# Side-chain preferences of a minibinder against a MoaF-like protein

The target was a bacterial MoaF-like domain-containing protein. Its binding site lay mainly on β-strands, where aliphatic and aromatic side chains were interspersed with polar ones and a few charges.

Target sequence: MCAKAFTGEIPWEVAQLYPFVGRKAKADFGDFAFGLDFKTNREMTFTDLTGAFGELSDTVSYTAVAIRPGVFMAYWLEPNSTRSNVTHVQDIAGGTVYTNIAATDGAFTNLKGKLSLMN

Starting minibinder, 64 residues: MTQEEKIKFAQELAEEVIEDLKDEITPEQRRILENFKGFLAETDFDKPDMIKVYKIFAEFIKNL

Computed backbone of the complex, before any changes:
């Protein structure tokens, strides 16, 4: 862990083993949901699974950082679509995702949803 | 923590971090950081988690 390392032994830092790398996750907010295809440790493609946003999709460069075992923060820009700043806080064991979106028009959106593996 | 305590803690945390960064960020970056405190108050996280998340977020926003 770089500057954010904390107390005790935190083995998650060793690999920066973000468990979704090479996997697909679903962020389900009830009225809409996104598929998150974590292609590599740096590249993810999201897709609107419900059509609520016209099947919106973008391939982004993301960073994931362990907050503590089983809890990750993942964040990115959406440069080819919304141009928004997006931050996830993901409690993977609890199956919960919190999302903050800062849009270019100055609007902010906070969401809480369910997070699960799709594959 | 009560919701009131989380809001107050998130407010104080944001004020401290933003003050530390005030000469290194733009007005837009400051606005984004100020608004993120409400997001923290909506999570189920305790104080250590909120501190870590906010500081990572601030670094992300500063380097945009």
């Amino acid at each position: 862990m770089c500057a954010k390392a904390f107390t005790g032994e935190i083995p998650w830092e060793v690999a920066q083993l973000y468990p979704f790398v090479g996997r697909k996750a679903k962020a389900d907010f009830g009225d809409f949901a996104f598929g998150l295809d974590f292609k590599t440790n740096r590249e993810m493609t999201f897709t609107d699974l419900t059509g609520a946003f016209g099947e919106l999709s973008d391939t982004v460069s993301y960073t994931a950082v362990a907050i503590r075992p089983g809890v990750f923060m993942a964040y990115w820009l959406e440069p080819n679509s919304t141009r928004s700043n997006v931050t996830h806080v993901q409690d993977i064991a609890g199956g919960t995702v919190y999302t903050n979106i800062a849009a270019t028009d100055g609007a902010f959106t906070n969401l809480k949803g369910k997070l699960s593996l799709m594959n | 923590m009560t919701q009131e305590e989380k809001i107050k803690f998130a407010q104080e945390l944001a004020e401290e971090v933003i003050e530390d960064l005030k000469d290194e960020i733009t007005p837009e970056q400051r606005r984004i950081l100020e608004n993120f405190k409400g997001f923290l108050a909506e999570t189920d996280f305790d104080k250590p988690d909120m501190i870590k998340v906010y500081k990572i977020f601030a670094e992300f926003i500063k380097n945009l």

The binder met this surface through helix 2, helix 3 and their connecting loop. All structures and binding effects described here were computed, and none was measured. Each design was compared with its parent, the best design up to that point, and swaps were carried forward only where stated.

1. N35D/I56R changed Asn35 in helix 2, which lay against target Phe108, and Ile56 in helix 3, which touched target Val65, Met73 and Tyr75. Predicted affinity fell sharply, and no reliable binding pose emerged. Charges beside these hydrophobic residues may have been costly, but the two effects were not separated.

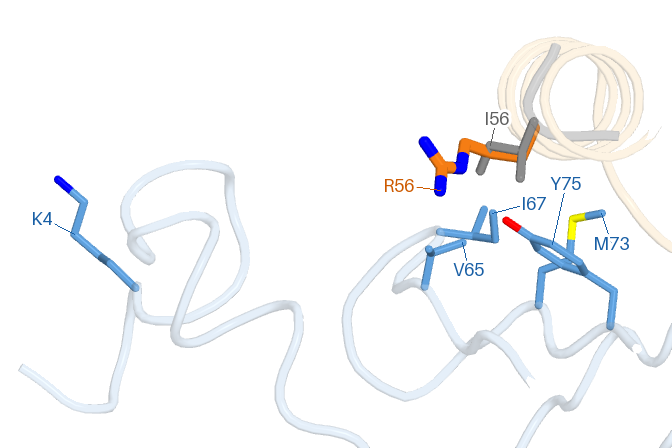
I56R near target Val65, Met73 and Tyr75, with the old side chain gray, the new one orange and target residues blue. Throughout, dashed lines are the polar contacts of just the one model drawn; only those that persist from model to model count as bonds in the text.

2. F39Y/E42N altered helix 2, where Phe39 contacted target Val89, Tyr98, Thr99, Asn100 and Asn110, and Glu42 also met Asn110. A large fall in predicted affinity followed. Tyr39 kept those neighbours and hydrogen-bonded to the backbone of Val89 and Tyr98, while Asn42 only grazed Tyr98 and Asn110. These contacts did not readily explain so large a loss.

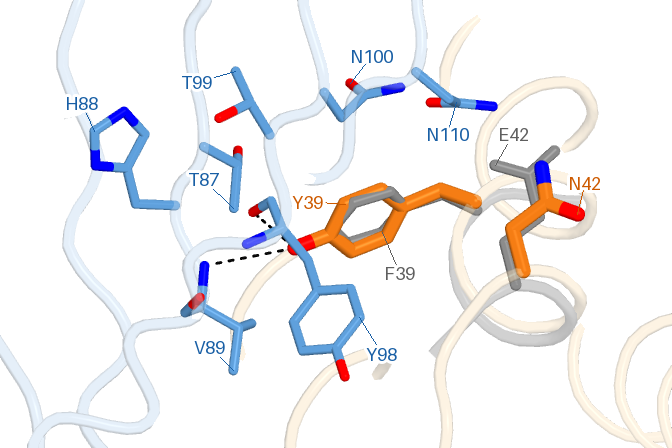
F39Y/E42N beside target Val89, Tyr98 and Asn110.

3. F39Y alone added a hydroxyl to the ring lying among target Val89, Tyr98, Thr99, Asn100 and Asn110. Predicted affinity fell steeply, and the binder could not be placed with confidence. In this parent the hydroxyl was enough to cause the loss, perhaps by disturbing how helix 2 sat.

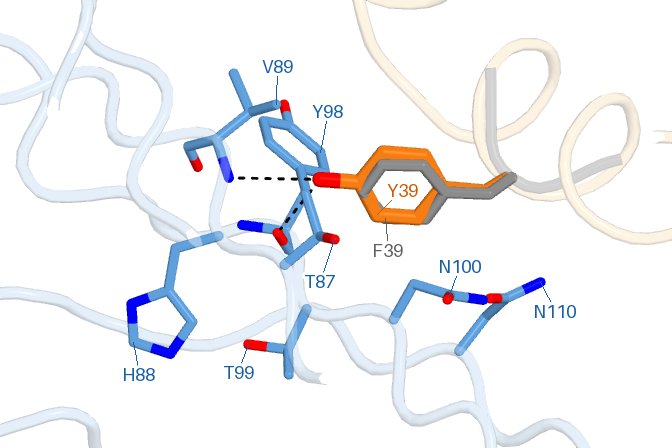
F39Y among target Val89, Tyr98 and Asn100.

4. E42F replaced the helix 2 glutamate that touched target Asn110. Predicted affinity rose, and this design became the parent. Phe42 reached target Tyr98, Leu111 and Lys112 as well as Asn110, suggesting that the ring buried surface the glutamate had left uncovered.

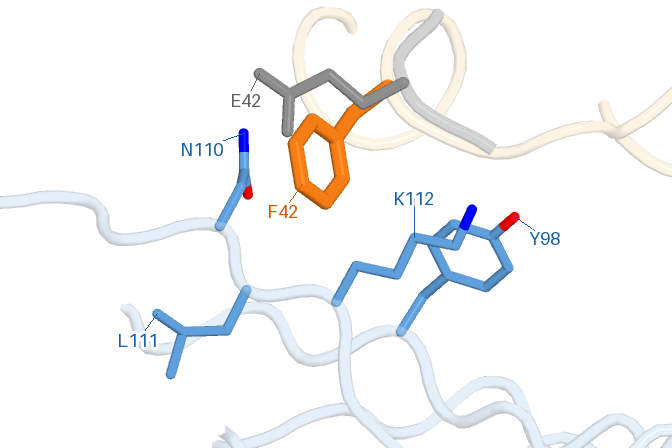
E42F with target Tyr98, Asn110, Leu111 and Lys112.

5. D49K/F57I changed two helix 3 residues: Asp49, which touched target Ile67 and formed a salt bridge with Arg68, and Phe57, which rested on target Met73. The fall in predicted affinity was large. No dependable complex was obtained. Repulsion between lysine and arginine, loss of the aromatic ring, or both could have been responsible.

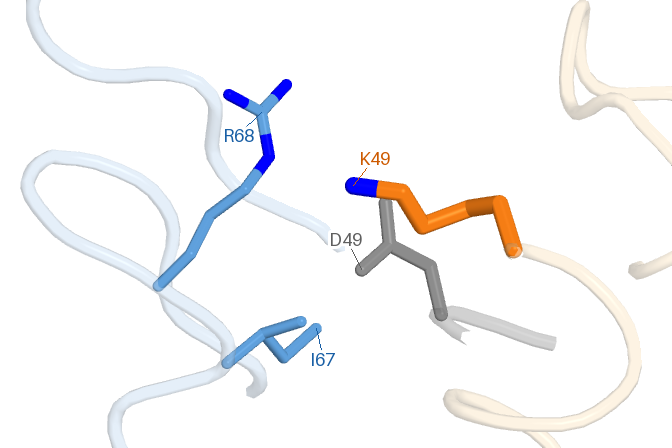
D49K near target Ile67 and Arg68.

6. N35Y put an aromatic ring in place of the asparagine beside target Phe108. Predicted affinity fell. Tyr35 still touched only Phe108, so the extra bulk gained no new partner, although the contacts gave no clear cause for the loss.

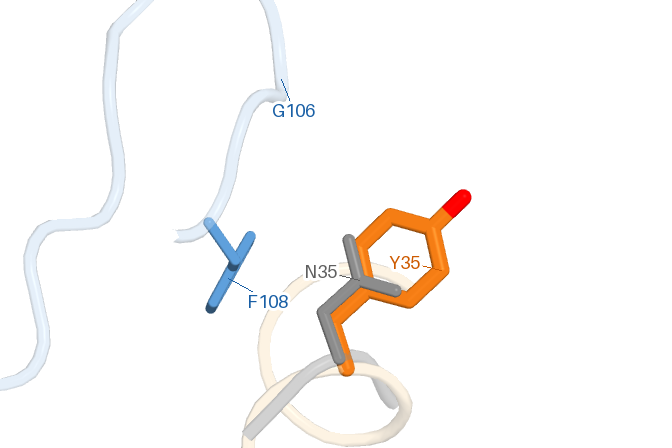
N35Y beside target Gly106 and Phe108.

7. F39H/F45L swapped Phe39, set against target Val89, Tyr98, Thr99, Asn100 and Asn110, and the loop residue Phe45, which touched target Val71 and Val89. Predicted affinity was essentially unchanged. His39 lost Val89 but hydrogen-bonded to Asn110, and Leu45 retained only Val89. The smaller side chains were tolerated together, though opposing effects might have cancelled.

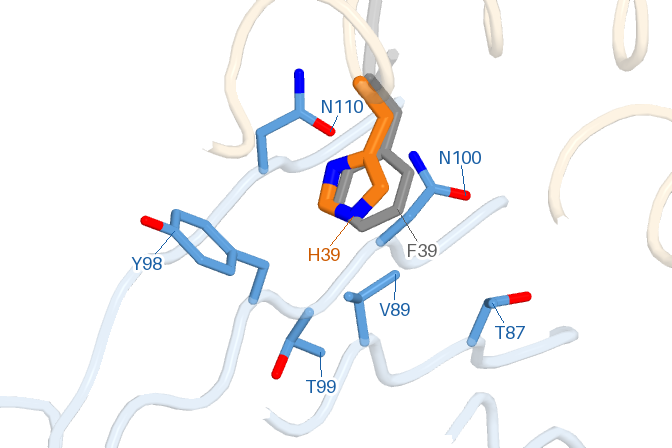
F39H among target Val89, Tyr98 and Asn110.

8. D44N neutralised the loop aspartate that lay against target Tyr98 and hydrogen-bonded to it. There was little change in predicted affinity. Asn44 kept the contact without the bond, and binder Lys52 lost a hydrogen bond to the backbone of target Ile67. Neither bond appeared essential.

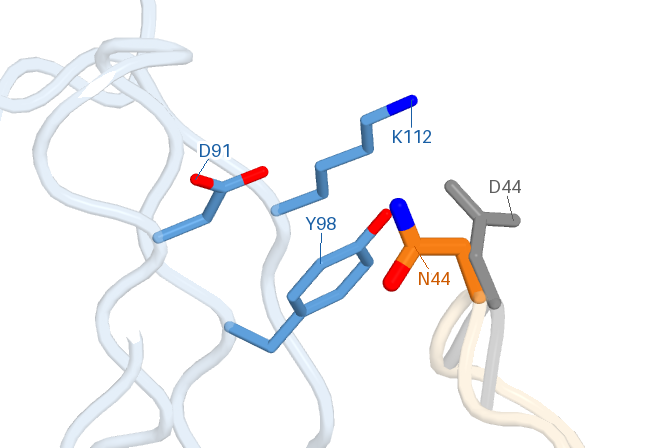
D44N near target Asp91, Tyr98 and Lys112.

9. F60D replaced a ring late in helix 3 that contacted target Tyr75, Trp76 and Asn85. Predicted affinity fell. Asp60 reached only Tyr75, and a short, charged side chain was probably a poor substitute for broad aromatic packing.

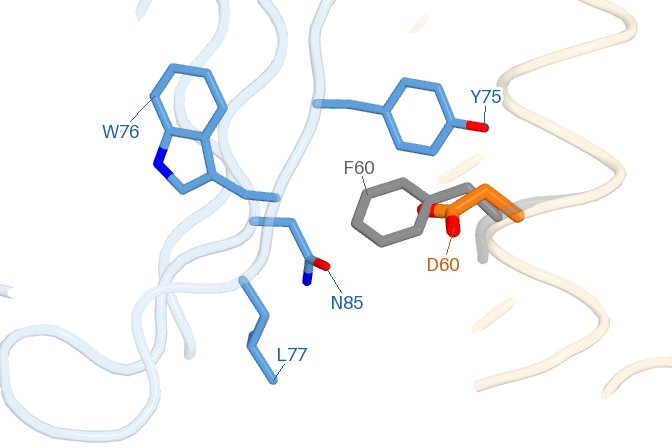
F60D with target Tyr75, Trp76 and Asn85.

10. F57Y/F60Y added hydroxyls to Phe57, on target Met73, and Phe60, on target Tyr75, Trp76 and Asn85. A rise in predicted affinity made this the new parent. Tyr57 stayed on Met73, while Tyr60 kept Tyr75 and Asn85, lost Trp76 and gained a hydrogen bond to Asn85. That bond plausibly helped, but neither swap was tested alone.

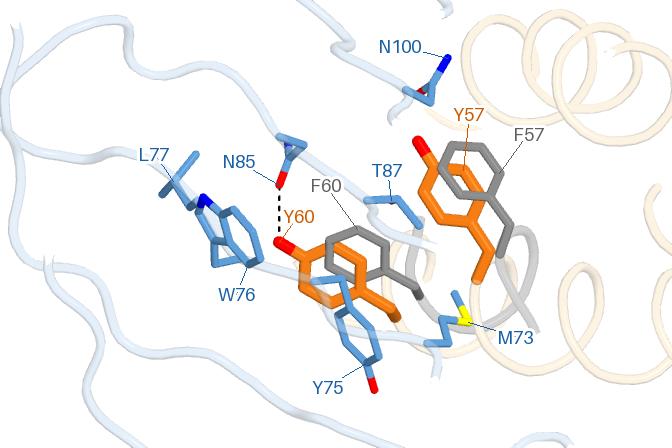
F57Y/F60Y against target Met73, Tyr75 and Asn85.

11. N35W/F36Y enlarged adjacent helix 2 residues, Asn35 beside target Phe108 and Phe36 on target Thr87 and Asn100. With this pair, predicted affinity fell. Trp35 added a contact with target Gly106, and Tyr36 gained Phe108 and a hydrogen bond to Thr87. The added contacts did not account for the fall, though the result with N35Y suggested that large rings suited position 35 poorly.

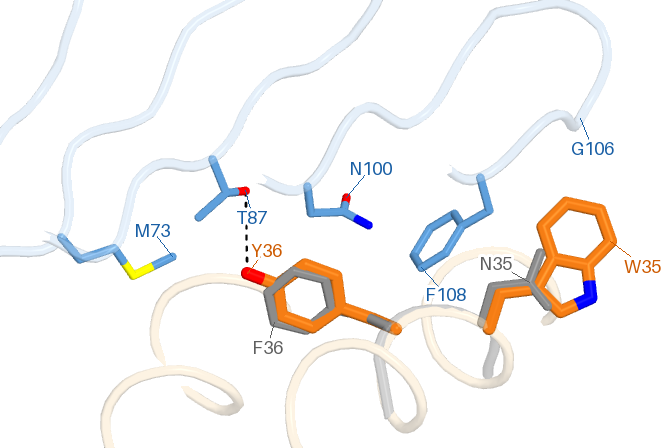
N35W/F36Y near target Thr87, Gly106 and Phe108.

12. F39Y was made in the parent now carrying E42F/F57Y/F60Y, where Phe39 still met target Val89, Tyr98, Thr99, Asn100 and Asn110. Predicted affinity held about level. Tyr39 made the same backbone hydrogen bonds as in design 2. Its cost therefore seemed to depend on the rest of the binder, and the improved interface may have accommodated it more easily.

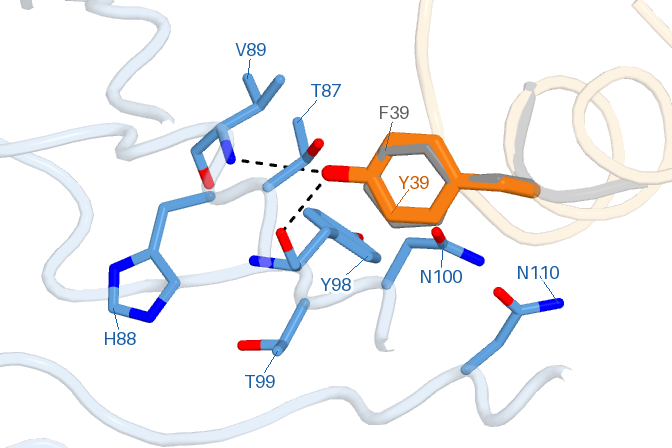
F39Y beside target Val89, Tyr98 and Asn100.

13. D49E lengthened the acidic side chain that touched target Ile67 and paired with Arg68. Predicted affinity scarcely moved. Glu49 preserved both contacts and the salt bridge, presumably because the flexible side chains absorbed the extra length.

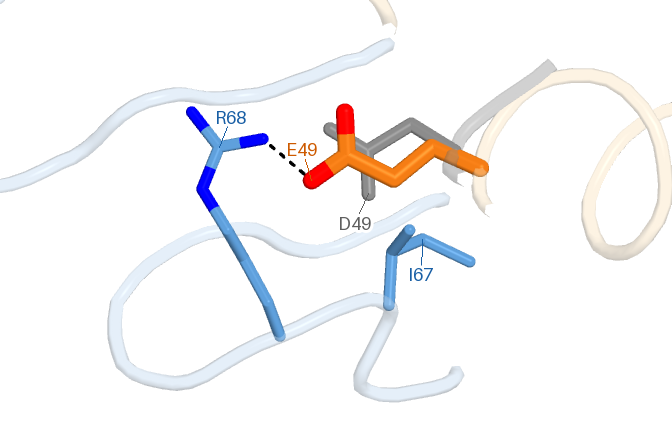
D49E with target Ile67 and Arg68.

14. F45L alone replaced the loop phenylalanine, which in this parent touched only target Val89. Predicted affinity rose, and the swap was carried forward. Leu45 had the same partner, so the contacts left the gain unexplained. A smaller aliphatic group may simply have fitted this loop better.

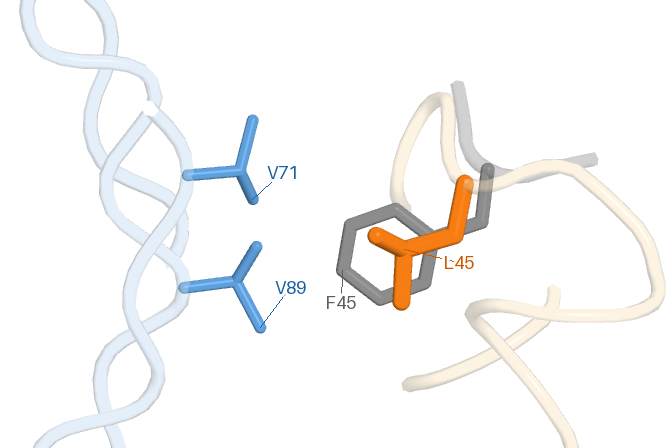
F45L near target Val71 and Val89.

15. D44E extended the loop aspartate, which hydrogen-bonded to target Tyr98 and lay near the like charge of target Asp91. No appreciable change in predicted affinity resulted. Glu44 still touched Tyr98 but lost both the bond and the close approach to Asp91, changes that may have offset each other.

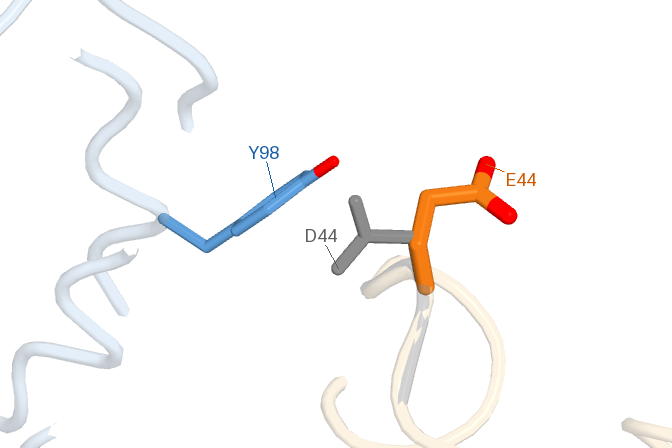
D44E beside target Tyr98.

16. K52V removed a helix 3 lysine that formed a salt bridge with target Glu13, hydrogen-bonded to the backbone of Ala66 and lay along Ile67. Predicted affinity stayed much the same, although Val52 merely brushed Ile67. The lysine's polar bonds may have done little more than repay the cost of displacing water.

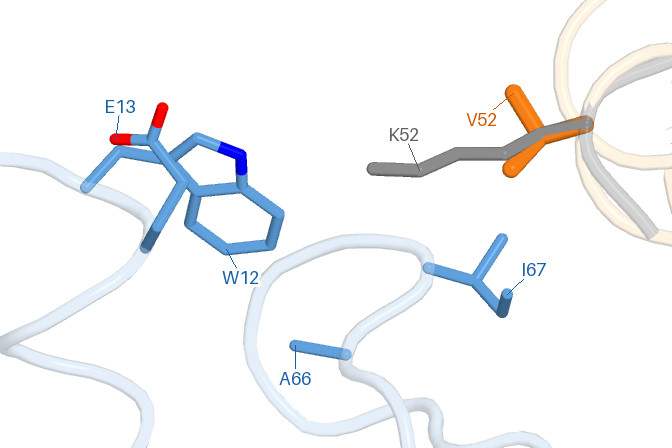
K52V near target Glu13, Ala66 and Ile67.

17. R31L/D49A changed Arg31 of helix 2, in marginal contact with target Gly106, and Asp49, which met target Ile67 and Arg68. The pair left predicted affinity about where it was. Leu31 made no persistent contact, and Ala49 only skimmed Ile67. Binder Asp46 took up a salt bridge with Arg68, possibly compensating for the one lost.

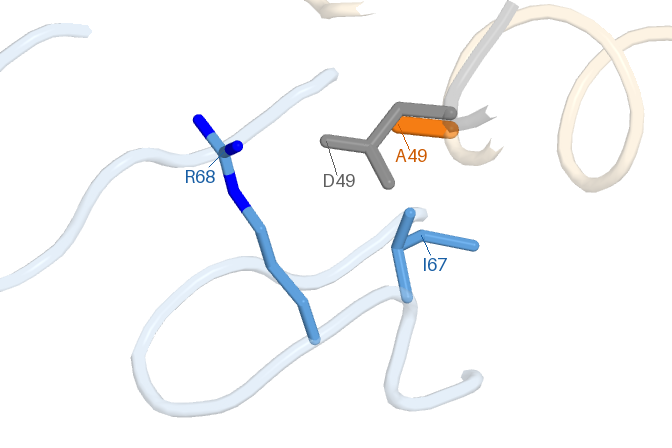
D49A beside target Ile67 and Arg68.

18. I56Y introduced a ring where isoleucine touched target Val65, Met73 and Tyr75. Predicted affinity was similar to the parent's. Tyr56 exchanged Tyr75 for target Ile67, and binder Val53 gained contact with target Val89. Hydrophobic packing appeared to be redistributed without net benefit.

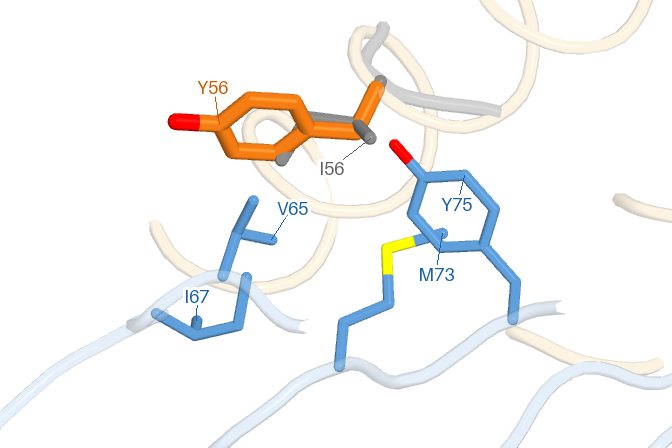
I56Y among target Val65, Ile67, Met73 and Tyr75.

19. D49Y replaced the aspartate that rested on target Ile67 and formed a salt bridge with Arg68. Predicted affinity showed no clear shift. Tyr49 lay against both residues without the charge pair, suggesting that an acid was dispensable here.

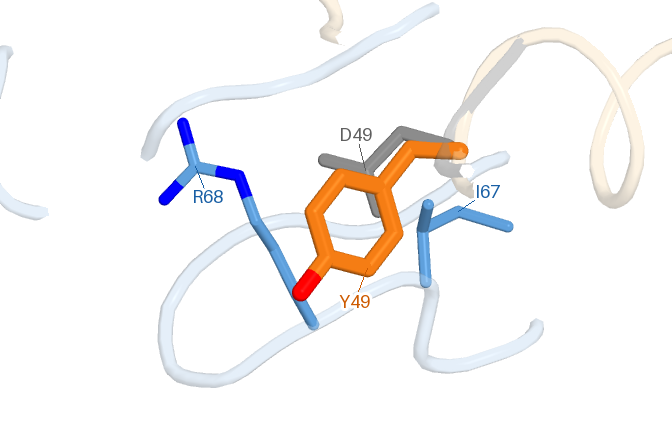
D49Y against target Ile67 and Arg68.

Design 14, carrying E42F/F45L/F57Y/F60Y, ranked best overall. Its interface was modelled with confidence, and its predicted affinity was far above that of the starting binder.

Final sequence: MTQEEKIKFAQELAEEVIEDLKDEITPEQRRILENFKGFLAFTDLDKPDMIKVYKIYAEYIKNL

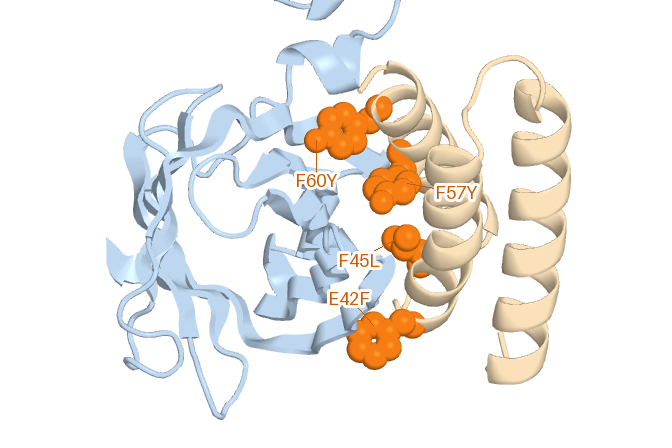
The final complex, with the target pale blue, the binder pale orange and side chains that differ from the start as orange spheres.

The predictions favored a largely hydrophobic, aromatic face across the target's strands. In helix 2, this meant Phe36 on target Thr87 and Asn100, Phe39 among Val89, Tyr98 and Asn110, and Phe42 reaching Tyr98, Leu111 and Lys112. In the loop, leucine was preferred at position 45, against target Val89. In helix 3, Val53 and an isoleucine or tyrosine at 56 covered the patch around target Met73, while tyrosines at 57 and 60 were favored as a pair, the latter hydrogen-bonding to target Asn85.

The charged binder positions 44, 49 and 52 were more permissive, and extra hydrogen bonds did not reliably raise predicted affinity. The predictions argued against large rings at 35 and aspartate at 60, and against tyrosine at 39, which was neutral at best. They also disfavored N35D/I56R and D49K/F57I, although neither loss could be assigned to a single swap.